Target, a DUF1858 domain-containing protein from the Terrabacteria group: MAISSKSKLREVLEDERAVAIIDEYIPGFVSNPELGPVAGMKMRVLLKFPQVGLPKEQIDEIIARLDALDAE

Starting binder, a nanobody: EVQLVESGGGLVQPGGSLRLSCAASGFTFSSEFMSWVRQAPGKGLEWVATINDDGSEKDYVDSVKGRFTISRDNAKKSLYLQMNSLRAEDTAVYYCAKIDMDRVVRLYRGQGTLVTVSS

A model of the two together, with the target as the first chain:
């Protein structure tokens, strides 16, 4: 139920709020059928891989927004 | 060709320690995030830890935090996992892994090294 950037990818993919945040920055990522091998990794680890291709400021924004979801 | 060779596994009692090593070749090691993953008997792969390219950032699955330390030596093209306070549930084959997060996610790993934690 509680979701944050420390949640596993598979848990993030089940939360519609988290999916919407990621879709804003990385359209198509959450619908990628090849995520199986990384489904158990923390979302914040995946976001920091260079192949994600976003500026650090945007990565930090995603992390902060994910971490705020259940803090309200 | 990516080659990863793990070593350092063995039989250890609960509470014990082991240090795993991984020798890497066939790619620019210093430019890649590296990970440890493990597979307990009859189970799927579990992500254990990841370290970024220069070693400044590390993260771990919650079950090993405070007990395991991932590290790297880019000059030696080597990845390490220091495992302390080992528990029976840490018993697994441990794999050094390179994960490509391209459009087709790929996980490269060696043949693994067996860690058995048993009294």
């Amino acid at each position: 139920m509680a979701i944050s950037s420390k949640s596993k990818l598979r848990e993030v993919l089940e939360d519609e709020r988290a999916v919407a945040i990621i879709d804003e920055y990385i359209p198509g990522f959450v619908s990628n059928p090849e995520l199986g091998p990384v489904a158990g990794m923390k979302m914040r680890v995946l976001l920091k891989f260079p192949q994600v291709g976003l500026p650090k400021e945007q990565i930090d924004e995603i992390i902060a927004r994910l971490d705020a979801l259940d803090a309200e | 060709e990516v080659q990863l060779v793990e070593s350092g596994g063995g039989l250890v009692q609960p509470g014990g320690s082991l240090r795993l090593s991984c020798a890497a070749s066939g790619f620019t090691f210093s430019s890649e995030f590296m990970s440890w993953v493990r597979q307990a008997p009859g189970k799927g792969l579990e992500w254990v830890a990841t370290i970024n390219d220069d070693g400044s950032e590390k993260d771990y699955v919650d079950s090993v935090k405070g007990r395991f330390t991932i590290s790297r030596d880019n000059a030696k093209k080597s990845l390490y996992l220091q495992m302390n306070s080992l528990r029976a549930e840490d018993t697994a084959v441990y794999y050094c892994a390179k994960i490509d997060m391209d459009r087709v996610v790929r996980l490269y790993r060696g043949q693994g090294t067996l860690v058995t934690v048993s009294s």

Residues are numbered sequentially along each chain, not by an antibody scheme. All structures and binding outcomes here were computed, and none was tested experimentally.

The site on the target combined a hydrophobic patch, including V38, M41, V45, L46 and F49, with the basic residues K42, R44 and K48. The nanobody covered the patch with F33 from CDR1, framework W47, T50 from CDR2, and I99, M101 and V105 from CDR3. Its acidic E57, D59 and D62 formed salt bridges with the basic residues. Each design below was made from, and compared with, the best one so far, called the incumbent.

## Design 1: T50F

Carrying T50F, the modelled complex appeared less stable than the starting one. In CDR2, T50 lay against target V45 and F49, and phenylalanine touched the same residues. The much larger ring found no new partner, so it may have crowded a space that threonine already filled.

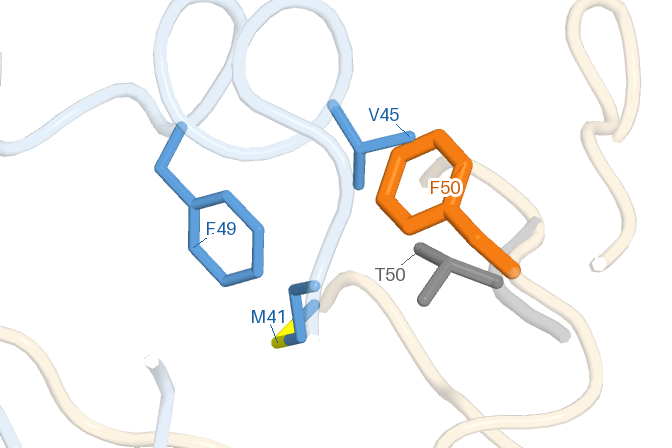
T50F beside target M41, V45 and F49, with the old side chain gray, the new one orange and target residues blue. Dashes in these pictures mark polar contacts in a single prediction; the text follows the consensus of the predictions, so the two can differ.

## Design 2: I99M

The binder bearing I99M was predicted to stick to the target less well than the incumbent. In CDR3, I99 had rested on target V38, M41 and F49, whereas the methionine design could not be placed reliably. Both residues are hydrophobic, so isoleucine's stiffer, branched shape may have mattered.

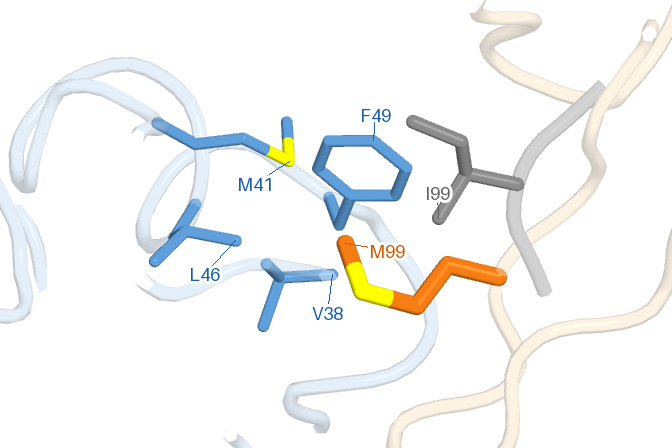
I99M with target V38, M41, L46 and F49.

## Design 3: F33A and R103Q

Together, F33A and R103Q greatly hurt predicted binding. Binder F33 had covered target K48, F49 and P50, while R103 in CDR3 only grazed target N32. Neither replacement had a dependable modelled position. Losing the aromatic surface seemed the likelier cause, but the mutations were not tested separately.

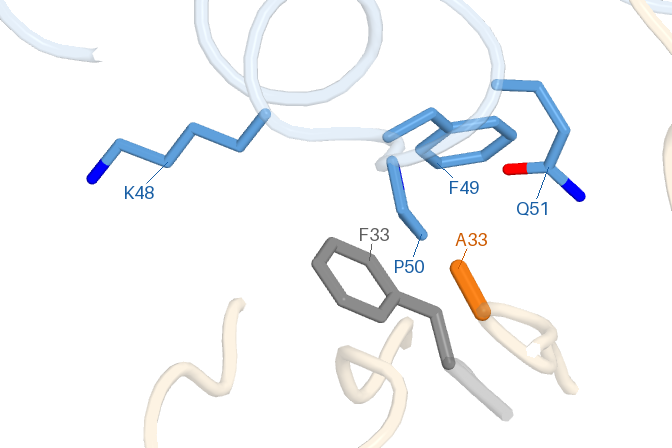
F33A with target K48, F49, P50 and Q51.

## Design 4: M101L

With M101L, predicted affinity improved over the incumbent, and the mutation was carried forward. Methionine had touched target F29, L46, F49 and Q51. Leucine kept the last three and met V38 in place of F29. Similar in size but less flexible, it probably fitted this hydrophobic surface while giving up less freedom on binding.

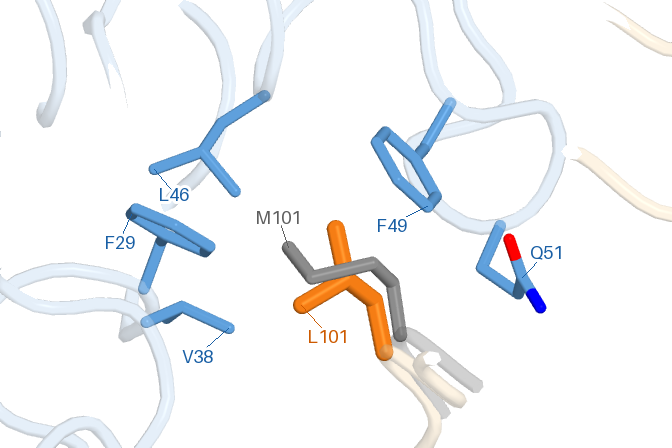
M101L among target F29, V38, L46, F49 and Q51.

## Design 5: L101I

The modelled complex carrying L101I appeared less stable than the new incumbent. Of leucine's target partners, V38, L46, F49 and Q51, isoleucine retained only F49, and binder I99 also lost target V38. Isoleucine has the same atoms as leucine but branches nearer the backbone, which probably left less bulk where the target could meet it.

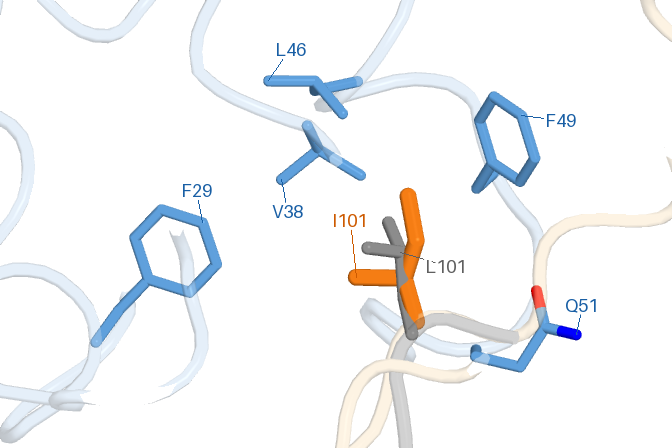
L101I among target F29, V38, L46, F49 and Q51.

## Design 6: L101F

The binder bearing L101F was expected to hold the target more weakly than the incumbent. The ring kept target F49 and Q51 and reached F29 and V52, but gave up V38 and L46. That exchange suggested that shape mattered more here than additional hydrophobic area.

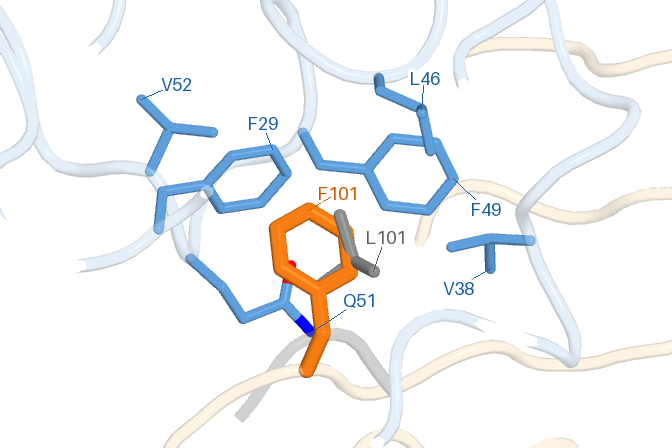
L101F with target F29, V38, L46, F49, Q51 and V52.

## Design 7: L107I

L107I neither helped nor hurt predicted binding appreciably, so the incumbent stayed. Both side chains at this CDR3 position leaned on target P37, and binder I99 lost target V38 at no evident cost. The same exchange had been costly at binder position 101, so the contact with proline was probably less demanding about shape.

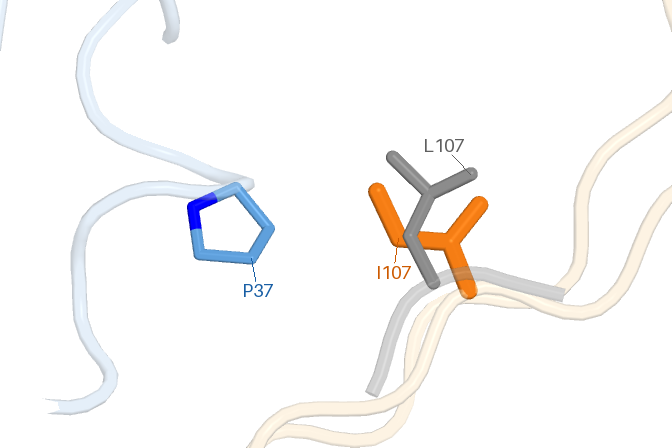
L107I next to target P37.

## Design 8: T50V

With T50V, predicted affinity fell far below the incumbent's. Valine kept target F49 but lost V45. Binder W47 also parted from target K42 and V45, and the backbone hydrogen bond between binder Y60 and target K42 disappeared, although binder V105 gained target L35.

Valine is nearly threonine's shape, with a methyl replacing the hydroxyl. That hydroxyl, which phenylalanine also lacked, may have helped position the neighbouring framework, though it showed no hydrogen bond to the target.

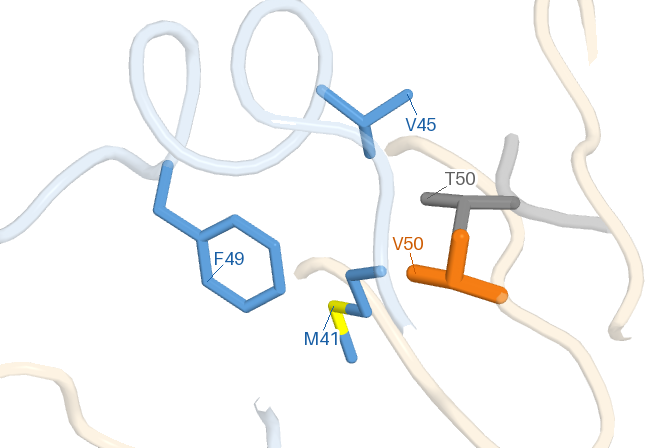
T50V beside target M41, V45 and F49.

## Design 9: D59T and V105L

Carrying D59T and V105L, the complex was predicted to be far less stable than the incumbent. In CDR2, threonine preserved the contact with target V45 but lost aspartate's salt bridges to K42 and R44. In CDR3, L105 kept target V38 and traded E34 for L35.

Binder E32 gained a hydrogen bond to target Q51, but binder W47 and Y60 suffered the same losses as with T50V. The missing charge was a plausible cause, though this pair could not establish it.

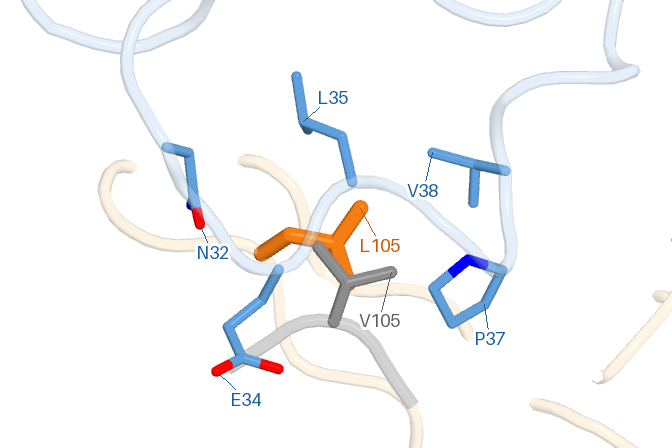
V105L with target N32, E34, L35, P37 and V38.

## Design 10: L101W and R103Y

The binder bearing L101W and R103Y was predicted to stick less well than the incumbent. Tryptophan retained target L46 and Q51 and added F29, but lost V38 and F49. Tyrosine, like arginine, merely brushed target N32, and binder V104 picked up target E34. The bulky indole may have fitted poorly, although its effect was not isolated.

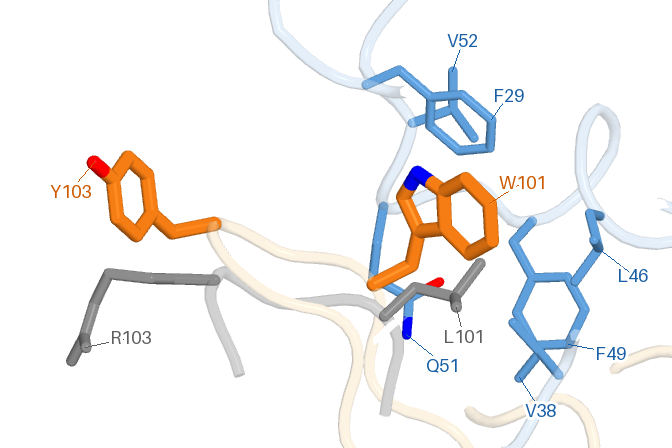
The L101W and R103Y design, showing target F29, V38, L46, F49, Q51 and V52.

## Design 11: L101F and R103T

Combining L101F with R103T hurt computed binding. Phenylalanine this time touched target F29, L46, F49 and Q51, again missing V38. Threonine remained at the fringe of target N32, and binder V104 gained target E34. L101F had already been unfavorable alone, and adding R103T did not rescue it.

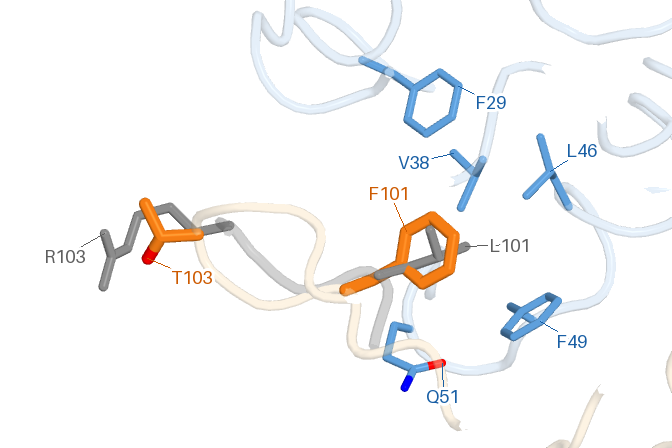
The L101F and R103T design, showing target F29, V38, L46, F49 and Q51.

## Design 12: E57M

With E57M, predicted affinity rose above the incumbent's, and the mutation was kept alongside M101L. This CDR2 glutamate had formed a salt bridge with target K48, whereas methionine lay against that lysine. Exposed salt bridges often contribute little because both charges must shed water, and lysine's hydrocarbon stem offers a nonpolar surface, which may explain the gain. The improvement came even though binder I99 lost target V38 and binder L107 lost target P37.

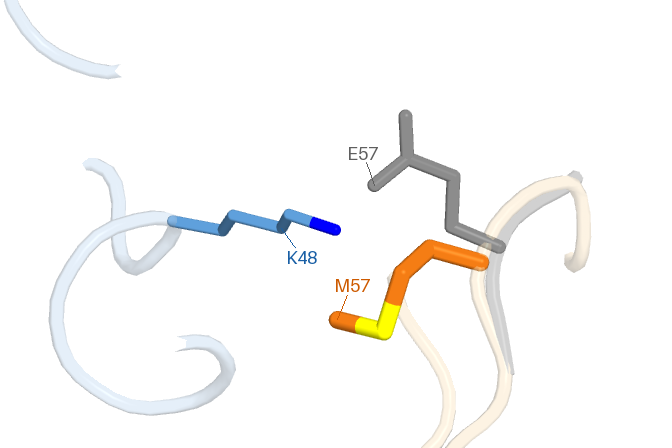
E57M next to target K48.

## Design 13: D59Q

Carrying D59Q, the modelled complex appeared far less stable than the new incumbent. Aspartate had paired with target K42 and R44 while touching V45, and no trustworthy arrangement emerged for the longer, neutral glutamine. This mutation isolated position 59 and, in agreement with the design containing D59T, suggested that a short acidic side chain was important there.

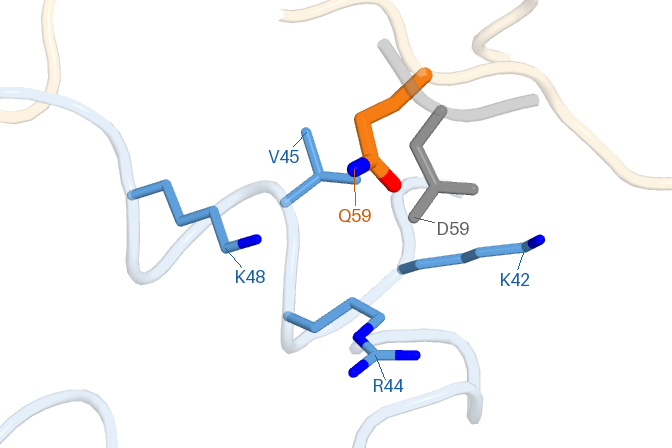
D59Q with target K42, R44, V45 and K48.

## Design 14: R103Y and V104H

The binder bearing R103Y and V104H was predicted to stick better than the incumbent, and both mutations were carried forward. In the incumbent, R103 had by now formed a backbone hydrogen bond with target N32, which tyrosine preserved. V104 had lacked a consistent partner, but histidine nestled against target E34 and hydrogen-bonded to it.

Binder V105 added a backbone hydrogen bond to the same glutamate, while binder I99 and L107 regained target V38 and P37, respectively. A hydrogen-bond donor suits a carboxylate, so histidine offered the more visible explanation, but the gain belonged to the pair.

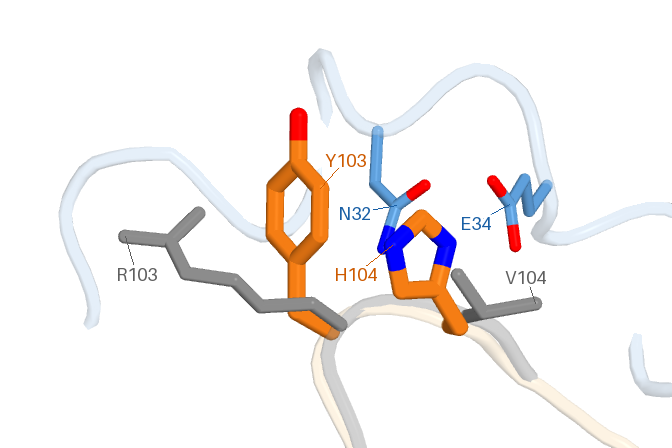
R103Y and V104H beside target N32 and E34.

## Design 15: D100Y and L101V

Together, D100Y and L101V severely hurt predicted binding. In CDR3, Y100 settled against target Q51, which aspartate had only skimmed. L101 had spanned target F29, V38, L46, F49 and Q51 in the incumbent, but valine reached only L46 and F49.

Binder W47 and V105 gained target G40 and L35, respectively. However, binder I99 lost target M41, binder L107 lost target P37, and V105's backbone bond to target E34 broke. Valine may have been too short, or tyrosine may have displaced the loop.

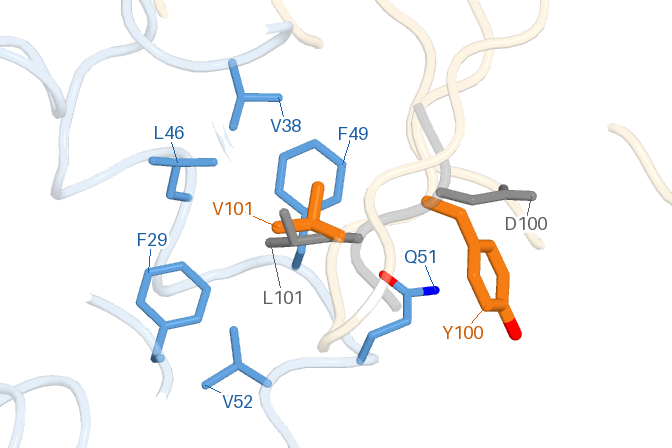
The D100Y and L101V design, showing target F29, V38, L46, F49, Q51 and V52.

## Design 16: Y103R and H104D

With Y103R and H104D, predicted affinity diminished relative to the incumbent. Arginine made only glancing contact with target N32 and E34, without the backbone bond to N32, and aspartate had no lasting partner. Binder V105 lost its backbone bond to target E34, and binder I99 lost target V38. Repulsion between the new aspartate and target E34 was plausible, but could not be separated from the change at 103.

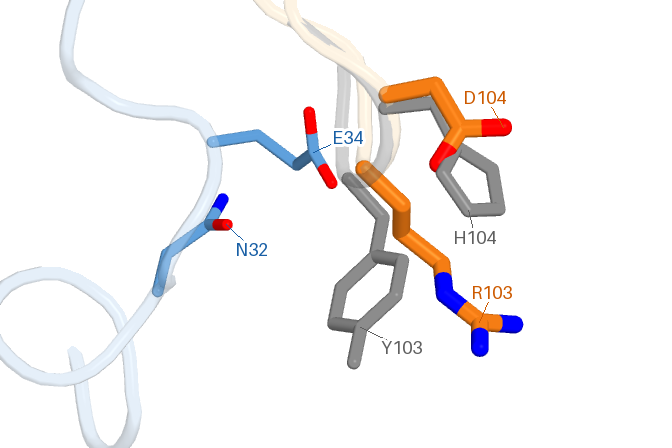
Y103R and H104D beside target N32 and E34.

## The final design

The best design combined E57M, M101L, R103Y and V104H. It was predicted to bind far better than the starting nanobody, with a confidently modelled interface.

Final sequence: EVQLVESGGGLVQPGGSLRLSCAASGFTFSSEFMSWVRQAPGKGLEWVATINDDGSMKDYVDSVKGRFTISRDNAKKSLYLQMNSLRAEDTAVYYCAKIDLDYHVRLYRGQGTLVTVSS

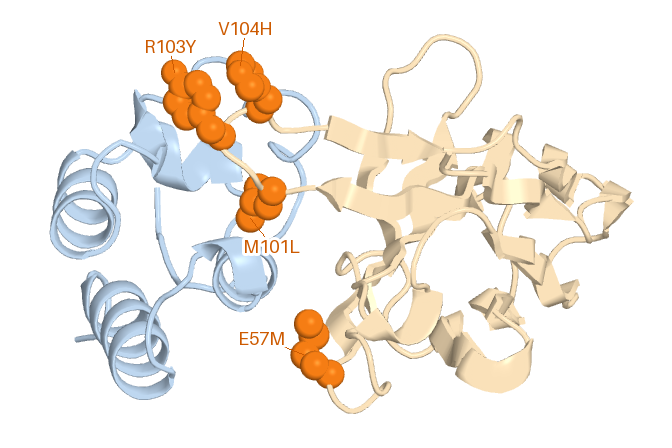
The whole final complex, with the target pale blue, the binder pale orange and side chains that differ from the start shown as orange spheres.

## What this target wants

On the hydrophobic patch, the predictions favored closely fitted side chains. Leucine at binder position 101 outperformed methionine, isoleucine and phenylalanine, and paired designs containing tryptophan or valine there also fell behind. Isoleucine was preferred to methionine at 99, and small, polar threonine to valine or phenylalanine at 50. Binder F33 and W47 supplied aromatic surface, although F33 was changed only in a pair and W47 was never varied.

Among the target's basic residues, the predictions favored binder D59 facing K42 and R44, but nonpolar M57 against K48. Near target N32 and E34, they favored binder Y103 and H104 together, while binder position 107 accepted leucine or isoleucine against target P37. The changes to avoid, on these predictions, were neutralizing binder D59, making position 50 nonpolar, altering the size or branching of L101 and, less certainly, removing the ring at 33 or placing an acid at 104.